Computed Binding of Antibody Fv Variants to a Bacterial Nucleotidyltransferase Domain

The target is a polymerase nucleotidyl transferase domain-containing protein from Bacteria.

Target sequence: MNIDDIINFIKNNKKILKEQYGVVKIGIFGSFVKNNIKDDSDIDIVIEMDKESKTLHNFLELKRYLEKNLQREVDLGIESNLKQAVKKEIKSEIIYAY

Starting antibody Fv, heavy then light, each chain numbered sequentially: VH: QVQLQESGPGLVKPSETLSLTCTVSGGSLIDNKYAWGWIRQPPGKGLEWIGSILGKDITYYNPSLKSRVTISVDTSKNQFSLKMNSMTAADTAVYYCARAKIGKSIRLGGRYYLSFDYWGQGTLVTVSS VL: QSALTQPPSVSGAPGQRVAISCTGSSANIGAGYPVHWYQQLPRTAPKLLIYGSSNRPSGVPDRFSGSQSGTSASLVITGLQPEDEADYFCQSLDGRQERSVFGTGTKVTVL

Co-folded model of the target and the binder:
């Protein structure tokens, strides 16, 4: 599995991500973007959710959905919740699927 | 070691707002592996979950309390807080803050769970004239 | 509905086995949300005893065990000790109400 597989999955399932989980923005960073993938590497994903969908239930069920379909652990974060230093560090490497 | 400590008034008048703060040491509040919760226990009674927060703004609240409760985070002080409006005598309880570890069950399709693995010592809040 | 159901009390003599049930619904335990157990000694904060239905944190004796089936869970204490006299609470998520739910609590008395 490579970054193109992840991006294609996200694009093919945009309706579900938006309608069931309220995802309005989703990007990939870390080892999958840097092409430094190891057998046990997590997929680093950053999202933004609409306000009404921003619940703990939806966040955890989204994480579960992504992991089941990508068959790998997902490190899921919300972009607006990141510390400014972390945002600056990953900003140049994030690949947004939408 | 993560430690949690509640602080705030022990006495609140009816109709006023309770404001409690939990100071966290030995770990960061902004960590997507943990949520941070408030639980209360009326004297001689069981535990009632009030609400929890993940990150800065992913909250969920006990539906019976939702209209009166706000949980917030101050990342600069590594603290999270509880505000509960319109206090009555029925709200007299020991109030605990706690960390909820997010885990994954392999059973039944990998459900995520929240277990409260670290608790503060609790603070008694009495609502009295 | 706002709480998982537990028996109010159970008792046993030292060395005996006691079991505490935790009954939920199709929205929580029955949906596969794991059950956690807490021990509360008198005048102390609750302590995590079992998480993820059957896992023990470090320092919890192996005489405590948990299980989950259908809409119910169970905490079993074997080799009952005087220090096990405490209140025990189960807890799970509820997917329909998007909340955390505690059980009603069980007092364990050691005779």
């Amino acid at each position: 599995m490579n970054i193109d597989d992840i991006i294609n999955f996200i694009k093919n399932n945009k309706k579900i991500l938006k309608e069931q989980y309220g995802v309005v923005k989703i990007g990939i960073f870390g080892s999958f973007v840097k092409n430094n993938i190891k057998d046990d590497s997590d997929i680093d994903i950053v999202i933004e959710m609409d306000k009404e969908s921003k619940t703990l239930h939806n966040f955890l069920e989204l994480k579960r959905y992504l992991e089941k379909n990508l068959q790998r652990e997902v490190d899921l974060g919300i972009e607006s919740n990141l510390k400014q230093a972390v945002k600056k560090e990953i900003k140049s490497e994030i690949i947004y699927a939408y | 070691q993560v430690q949690l400590q509640e602080s705030g008034p022990g006495l609140v008048k009816p109709s006023e707002t309770l404001s409690l703060t939990c100071t966290v040491s030995g770990g960061s509040l902004i960590d997507n592996k943990y949520a941070w919760g408030w639980i209360r226990q009326p004297p001689g009674k069981g535990l009632e979950w009030i609400g929890s927060i993940l990150g800065k703004d992913i909250t969920y609240y006990n539906p019976s309390l939702k209209s009166r409760v706000t949980i917030s985070v101050d990342t600069s002080k590594n603290q999270f807080s509880l505000k509960m409006n319109s206090m009555t005598a029925a709200d007299t309880a020991v109030y605990y803050c706690a960390r909820a570890k997010i885990g994954k069950s392999i059973r039944l399709g990998g459900r995520y769970y929240l277990s409260f693995d670290y608790w503060g010592q609790g603070t008694l809040v009495t609502v009295s004239s | 509905q706002s709480a998982l159901t537990q028996p109010p009390s159970v008792s046993g003599a030292p060395g005996q086995r006691v079991a505490i049930s935790c009954t939920g619904s199709s929205a929580n335990i029955g949906a596969g949300y794991p059950v956690h157990w807490y021990q509360q000694l008198p005048r102390t904060a609750p302590k995590l005893l079992i998480y993820g239905s059957s896992n023990r944190p470090s320092g919890v004796p192996d005489r405590f065990s948990g299980s989950q089936s259908g809409t119910s869970a169970s905490l079993v204490i074997t080799g009952l000790q005087p220090e096990d006299e405490a209140d025990y609470f189960c807890q799970s998520l509820d997917g329909r109400q998007e909340r955390s739910v505690f059980g009603t609590g069980t007092k364990v008395t050691v005779l």

Every structure and every statement about binding here comes from computational prediction, not from measurement.

1. Relative to the running best, here the starting antibody, heavy D57R is predicted to bind much worse. D57 lies in CDR-H2, where it packs against the target's K54, forms a salt bridge with it and hydrogen-bonds to N81. The variant has no reliably predicted pose, so its new contacts cannot be read. Arginine shares the positive charge of K54, so repulsion probably replaces attraction. The running best stands.

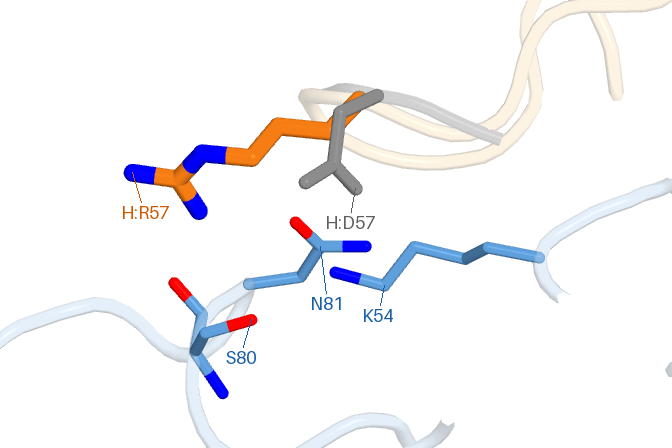
Heavy D57R laid onto the earlier pose, with the old side chain in gray, the new one in orange and the target's K54, S80 and N81 in blue. Throughout, dashed lines are the polar contacts of just the one model drawn; some don't hold up in repeat predictions, and the text doesn't count them.

2. Computed for heavy Y112E: weaker predicted binding to the target. Y112, in CDR-H3, packs against the target's L60, K63, R64 and E67 and hydrogen-bonds to E67. E112 keeps none of this and sits near E67 with the same negative charge. Contacts made by heavy D57 to N81, R111 to E61 and L114 to L56 also disappear. The likely reason is the exchange of a broad aromatic ring for a charge that E67 repels. The substitution is not kept.

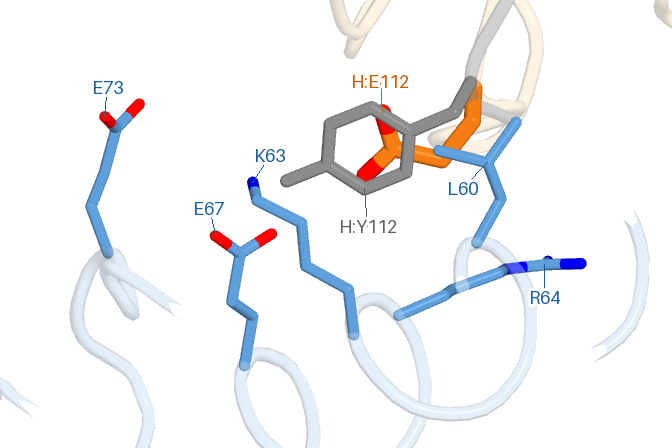
Heavy Y112E, shown with the target's L60, K63, R64, E67 and E73.

3. Computationally, the binder carrying light Y33R is predicted to bind favorably compared with the running best, and it becomes the new one. Y33, in CDR-L1, only grazes the target's H57 and E61, and R33 has no lasting contact at all. Elsewhere, the backbone of heavy K56 gains a hydrogen bond to N81, while heavy I58 no longer packs against K54. These contacts do not explain the predicted gain.

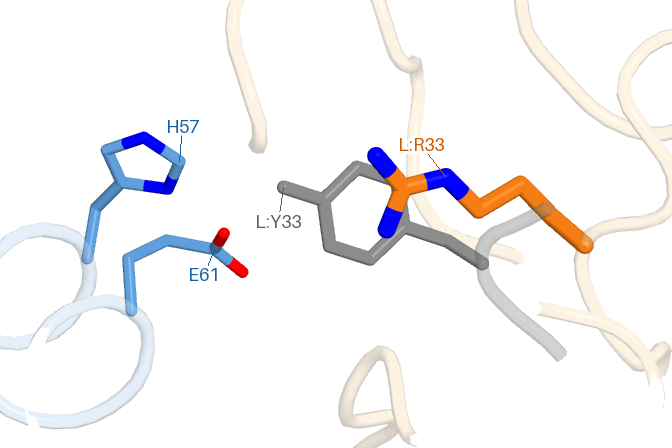
Light Y33R, shown with the target's H57 and E61.

4. If this binder is edited by light E98V, it is predicted to bind the target about as strongly. E98, in CDR-L3, packs against the target's H57. V98 does the same and also reaches L56, while the backbone of light R96 gains a hydrogen bond to H57. The glutamate's charge has no partner in the running best, which may be why losing it costs little. The running best is retained.

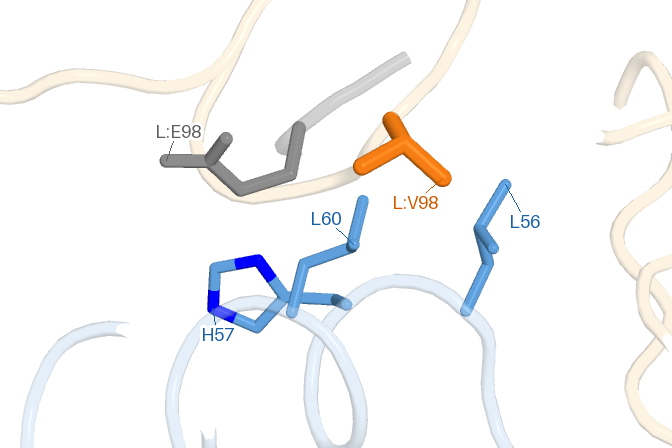
Light E98V, shown with the target's L56, H57 and L60.

5. The verdict on heavy S28Y is essentially unchanged binding, as predicted. S28, in CDR-H1, sits at the margin of the interface with only a slight touch on the target's K83. Y28 has no stable contact, so the larger aromatic side chain apparently finds nothing to pack against. The substitution is not carried forward.

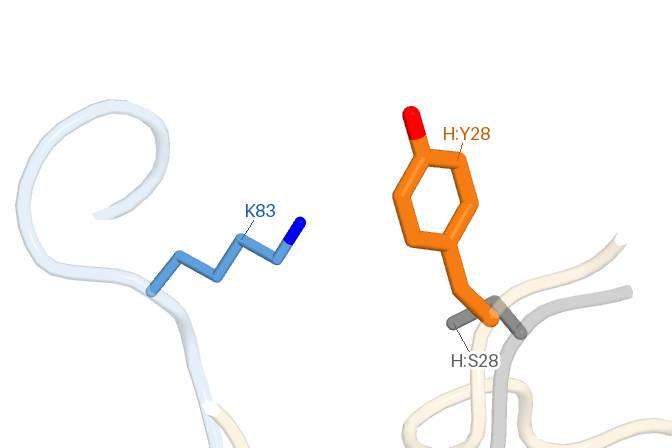
Heavy S28Y, shown with the target's K83.

6. Relative to the running best, heavy S28H is predicted to bind about the same. The histidine touches the target's K83 as lightly as the serine does, and no other contact changes. A residue so marginal to the interface probably has little influence on binding. The running best remains in place.

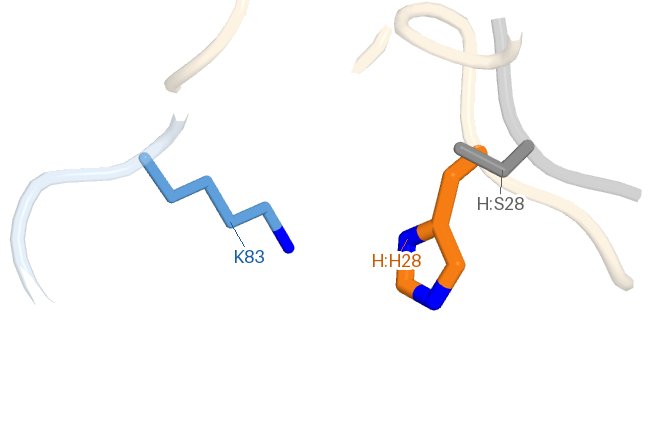
Heavy S28H, shown with the target's K83.

7. Computed for heavy S28T: nearly unaltered predicted binding to the target. Threonine keeps the serine's hydroxyl and adds one methyl group, yet the faint touch on the target's K83 is no longer seen. Its loss appears to matter little, as with tyrosine at this position. The running best is again kept.

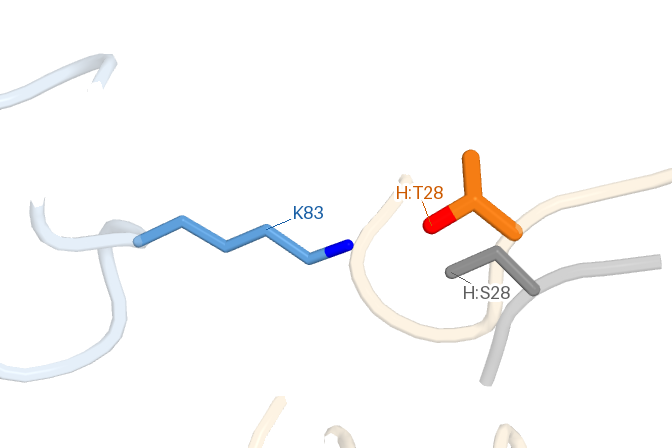
Heavy S28T, shown with the target's K83.

8. Computationally, the binder carrying heavy K56I is predicted to bind favorably compared with the running best, which it replaces. K56, in CDR-H2, packs against the target's N81 and hydrogen-bonds to it through its backbone. I56 keeps the backbone bond but not the packing. Heavy I30 now packs against K83, N32 hydrogen-bonds to D75 and I58 packs against K54, while L54 loses L56 and R111 loses its packing on R64. The lysine's charge has no acidic partner here, so giving it up may cost little; the gains elsewhere may also contribute.

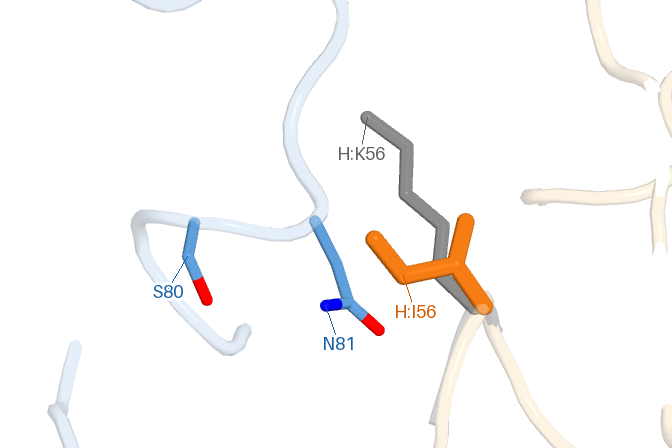
Heavy K56I, shown with the target's S80 and N81.

9. If this binder is edited by light G95V, it is predicted to bind the target less strongly. Neither G95, in CDR-L3, nor V95 has a lasting contact with the target. The losses lie elsewhere: the backbone hydrogen bond from light R96 to H57, the packing of light Q97 on H57 and that of heavy I30 on K83. Heavy L54 regains L56. The added bulk may disturb the loop that carries R96 and Q97. The substitution is dropped.

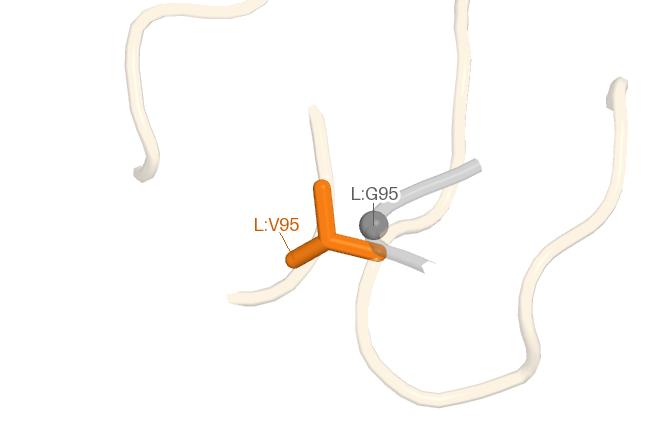
Light G95V, with no target residue close enough to be drawn.

10. The verdict on heavy D57E is reduced binding, by prediction. E57 preserves the salt bridge and packing with the target's K54 and the hydrogen bond to N81, and it also packs against N81. However, the backbone bond from heavy I56 to N81 is lost, as are the contacts of heavy L114 with L56 and light Q97 with H57. With the charge unchanged, the extra length of glutamate is the likeliest problem. The running best stays as it was.

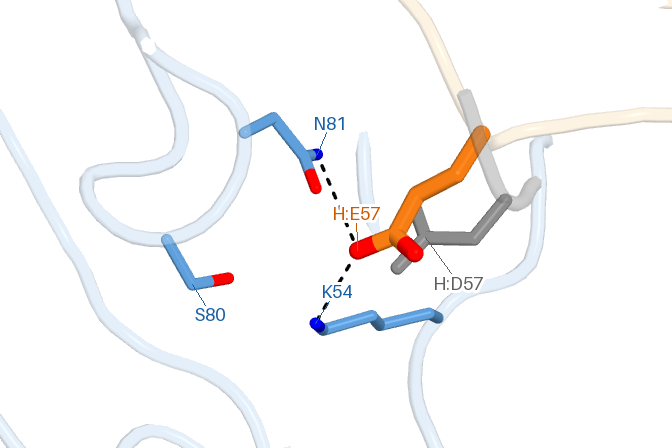
Heavy D57E, shown with the target's K54, S80 and N81.

11. Relative to the running best, light E98L is predicted to bind worse. E98 now only brushes the target's T55 and H57, whereas L98 packs against L56 and H57. Heavy R111 also regains its packing on R64. Against this, light Q97 loses both its packing on H57 and its hydrogen bond to E61. Leucine is larger than the valine tried earlier and may crowd Q97, although that variant was built on a different running best. The substitution is rejected.

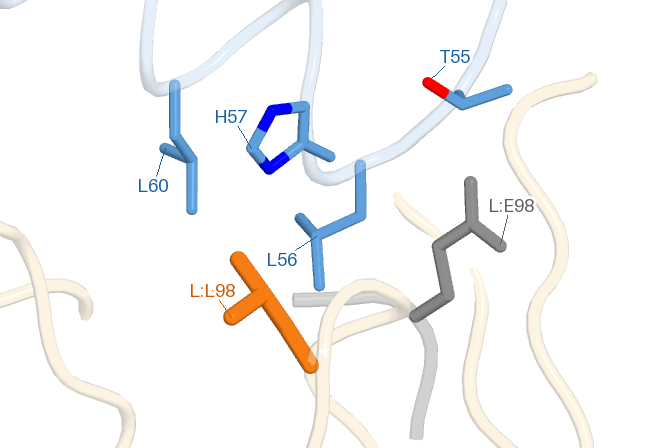
Light E98L, shown with the target's T55, L56, H57 and L60.

12. Computed for heavy Y112I: much weaker predicted binding to the target. I112 still packs against the target's L60, K63 and R64, but the hydrogen bond to E67 is gone. Light Q97 loses its contacts with H57 and E61, while light E98 gains a hydrogen bond to H57 but sits near the like-charged E61. Isoleucine has neither the aromatic ring nor the hydroxyl of tyrosine, and greasy packing alone does not appear to compensate. The running best holds.

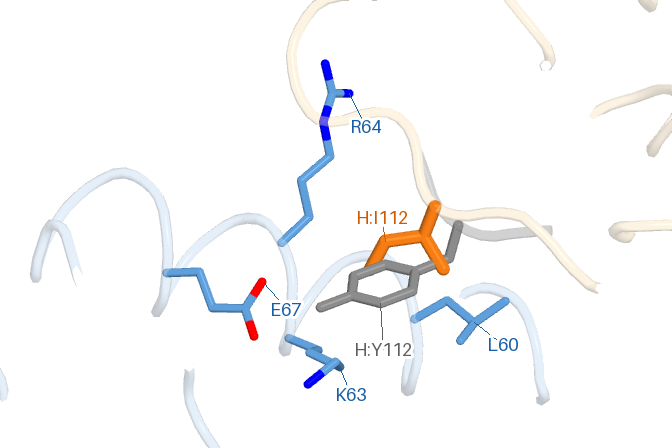
Heavy Y112I, shown with the target's L60, K63, R64 and E67.

13. Computationally, the binder carrying heavy G109Q is predicted to bind unfavorably compared with the running best. G109, in CDR-H3, hydrogen-bonds to the target's R64 through its backbone, and Q109 does too. Heavy R111 gains packing on R64, but heavy L114 loses L56, and light R96 and Q97 lose their contacts with H57. The new side chain makes no contact of its own, so its bulk may simply strain the loop. The substitution is not retained.

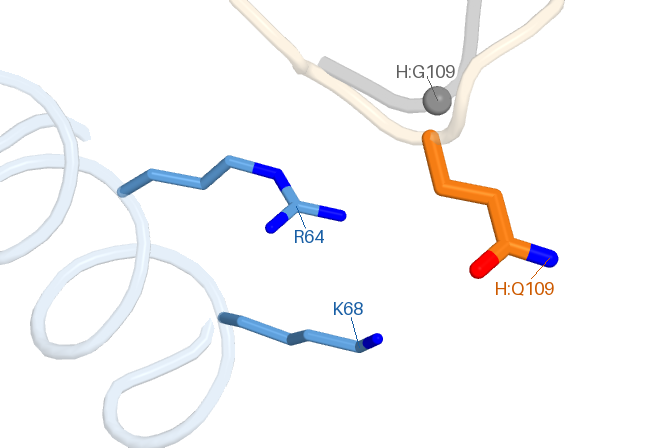
Heavy G109Q, shown with the target's R64 and K68.

14. If this binder is edited by heavy K104H, it is predicted to bind the target less strongly. K104, in CDR-H3, forms salt bridges with the target's E67 and E73, and H104 packs against R64 instead. Heavy Y112 shifts as well, giving up K63 and R64 for contacts with H57 and E61, while heavy N32 gains packing on F59. Histidine is shorter than lysine and mostly uncharged at neutral pH, so it probably cannot replace the two salt bridges. The running best is kept.

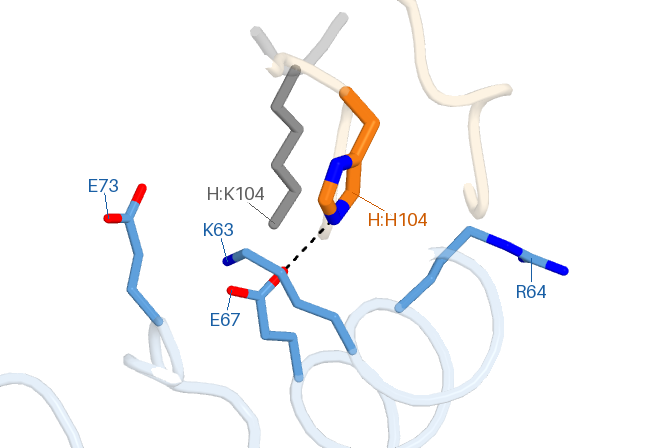
Heavy K104H, shown with the target's K63, R64, E67 and E73.

15. The verdict on heavy G109K is reduced binding, again by prediction. The backbone hydrogen bond to the target's R64 survives, as it does with glutamine. Heavy I58 loses K54, heavy L114 loses L56 and light Q97 loses H57, while light E98 gains a hydrogen bond to H57 but comes near the like-charged E61. Since neutral glutamine is also predicted to weaken binding here, added bulk is a likelier cause than charge alone. The running best is not replaced.

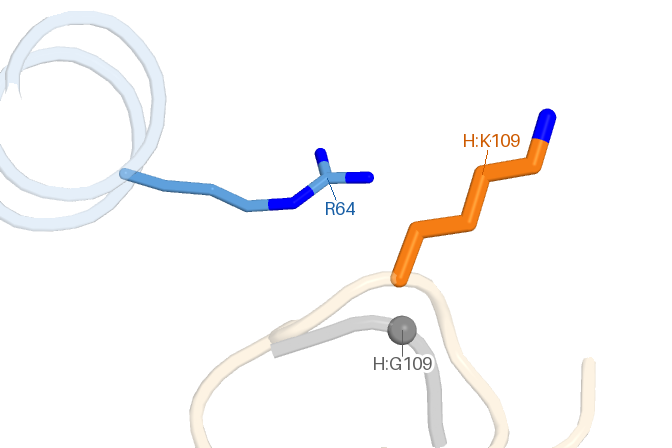
Heavy G109K, shown with the target's R64.

16. Relative to the running best, heavy N32L is predicted to bind better, and it takes over as the running best. N32, in CDR-H1, hydrogen-bonds to the target's D75 and to the backbone of L76. L32 gives up both bonds and packs against F59, G77 and I78. Heavy D57 loses its hydrogen bond to N81, heavy I58 its packing on I78 and light Q97 its packing on H57. A greasy side chain probably suits the hydrophobic surface of F59 and I78 better than a polar one.

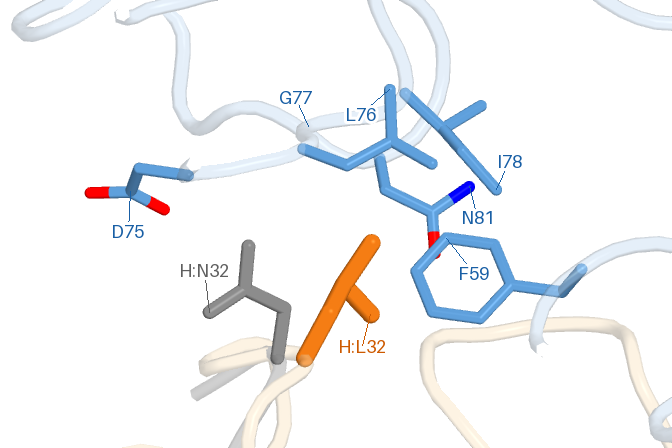
Heavy N32L, shown with the target's F59, D75, L76, G77, I78 and N81.

17. Computed for light R96S: practically unaltered predicted binding to the target. R96, in CDR-L3, hydrogen-bonds to the target's H57 through its backbone, and S96 keeps that bond. Light E98 gains a hydrogen bond to the backbone of L56. Because the bond to H57 does not involve the side chain, the arginine is probably dispensable. The substitution is not adopted.

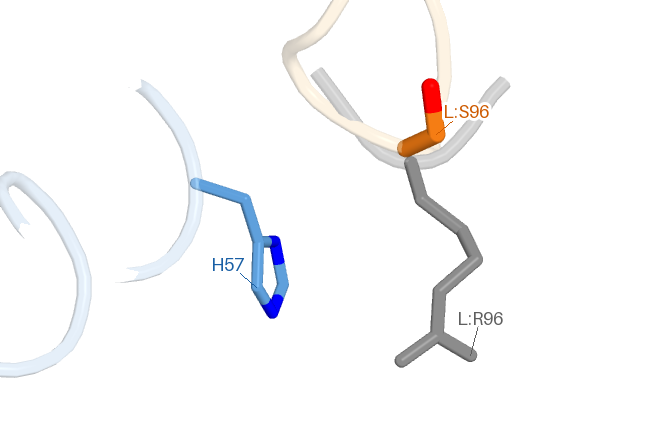
Light R96S, shown with the target's H57.

The overall best design therefore carries light Y33R + heavy K56I + heavy N32L, and it is predicted to bind far better than the starting antibody.

Final antibody Fv, heavy then light: VH: QVQLQESGPGLVKPSETLSLTCTVSGGSLIDLKYAWGWIRQPPGKGLEWIGSILGIDITYYNPSLKSRVTISVDTSKNQFSLKMNSMTAADTAVYYCARAKIGKSIRLGGRYYLSFDYWGQGTLVTVSS VL: QSALTQPPSVSGAPGQRVAISCTGSSANIGAGRPVHWYQQLPRTAPKLLIYGSSNRPSGVPDRFSGSQSGTSASLVITGLQPEDEADYFCQSLDGRQERSVFGTGTKVTVL

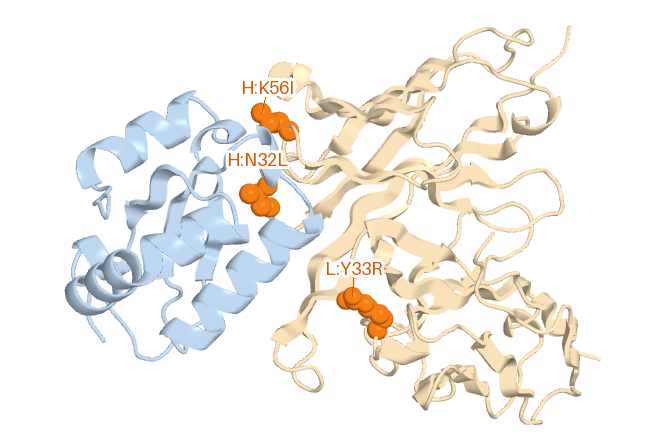
The whole final complex, with the target in pale blue, the binder in pale orange and the side chains that differ from the start as orange spheres.

The predictions favor a binder whose heavy chain carries most of the interface. At position 32, a greasy side chain facing the target's F59, G77 and I78 is favored over asparagine. Nearby, heavy L54, I58 and Y60 pack around L56 and F59, though none of them was varied. Position 57 favors aspartate opposite K54: reversing the charge is predicted to be very costly, and even the longer glutamate is predicted to weaken binding. Position 56 favors isoleucine over lysine, with the backbone bond to N81 kept in both.

In CDR-H3, position 112 favors tyrosine, which combines packing on L60, K63 and R64 with a hydrogen bond to E67; neither an acid nor a purely greasy residue is predicted to replace it. Position 104 favors lysine, placed between the acidic E67 and E73. Position 109 favors glycine, since both larger residues tried there are predicted to weaken binding.

The light chain contributes less. Position 95 also favors glycine over valine, and position 98 is predicted to tolerate valine but not leucine, with the caveat that the two were tried on different backgrounds. Arginine at position 33 is favored for reasons the contacts do not show. Heavy position 28 and the side chain at light position 96 appear to matter little. Overall, the predictions advise against placing positive charge beside K54 or negative charge beside E67, and against adding bulk at the two CDR3 glycines tested.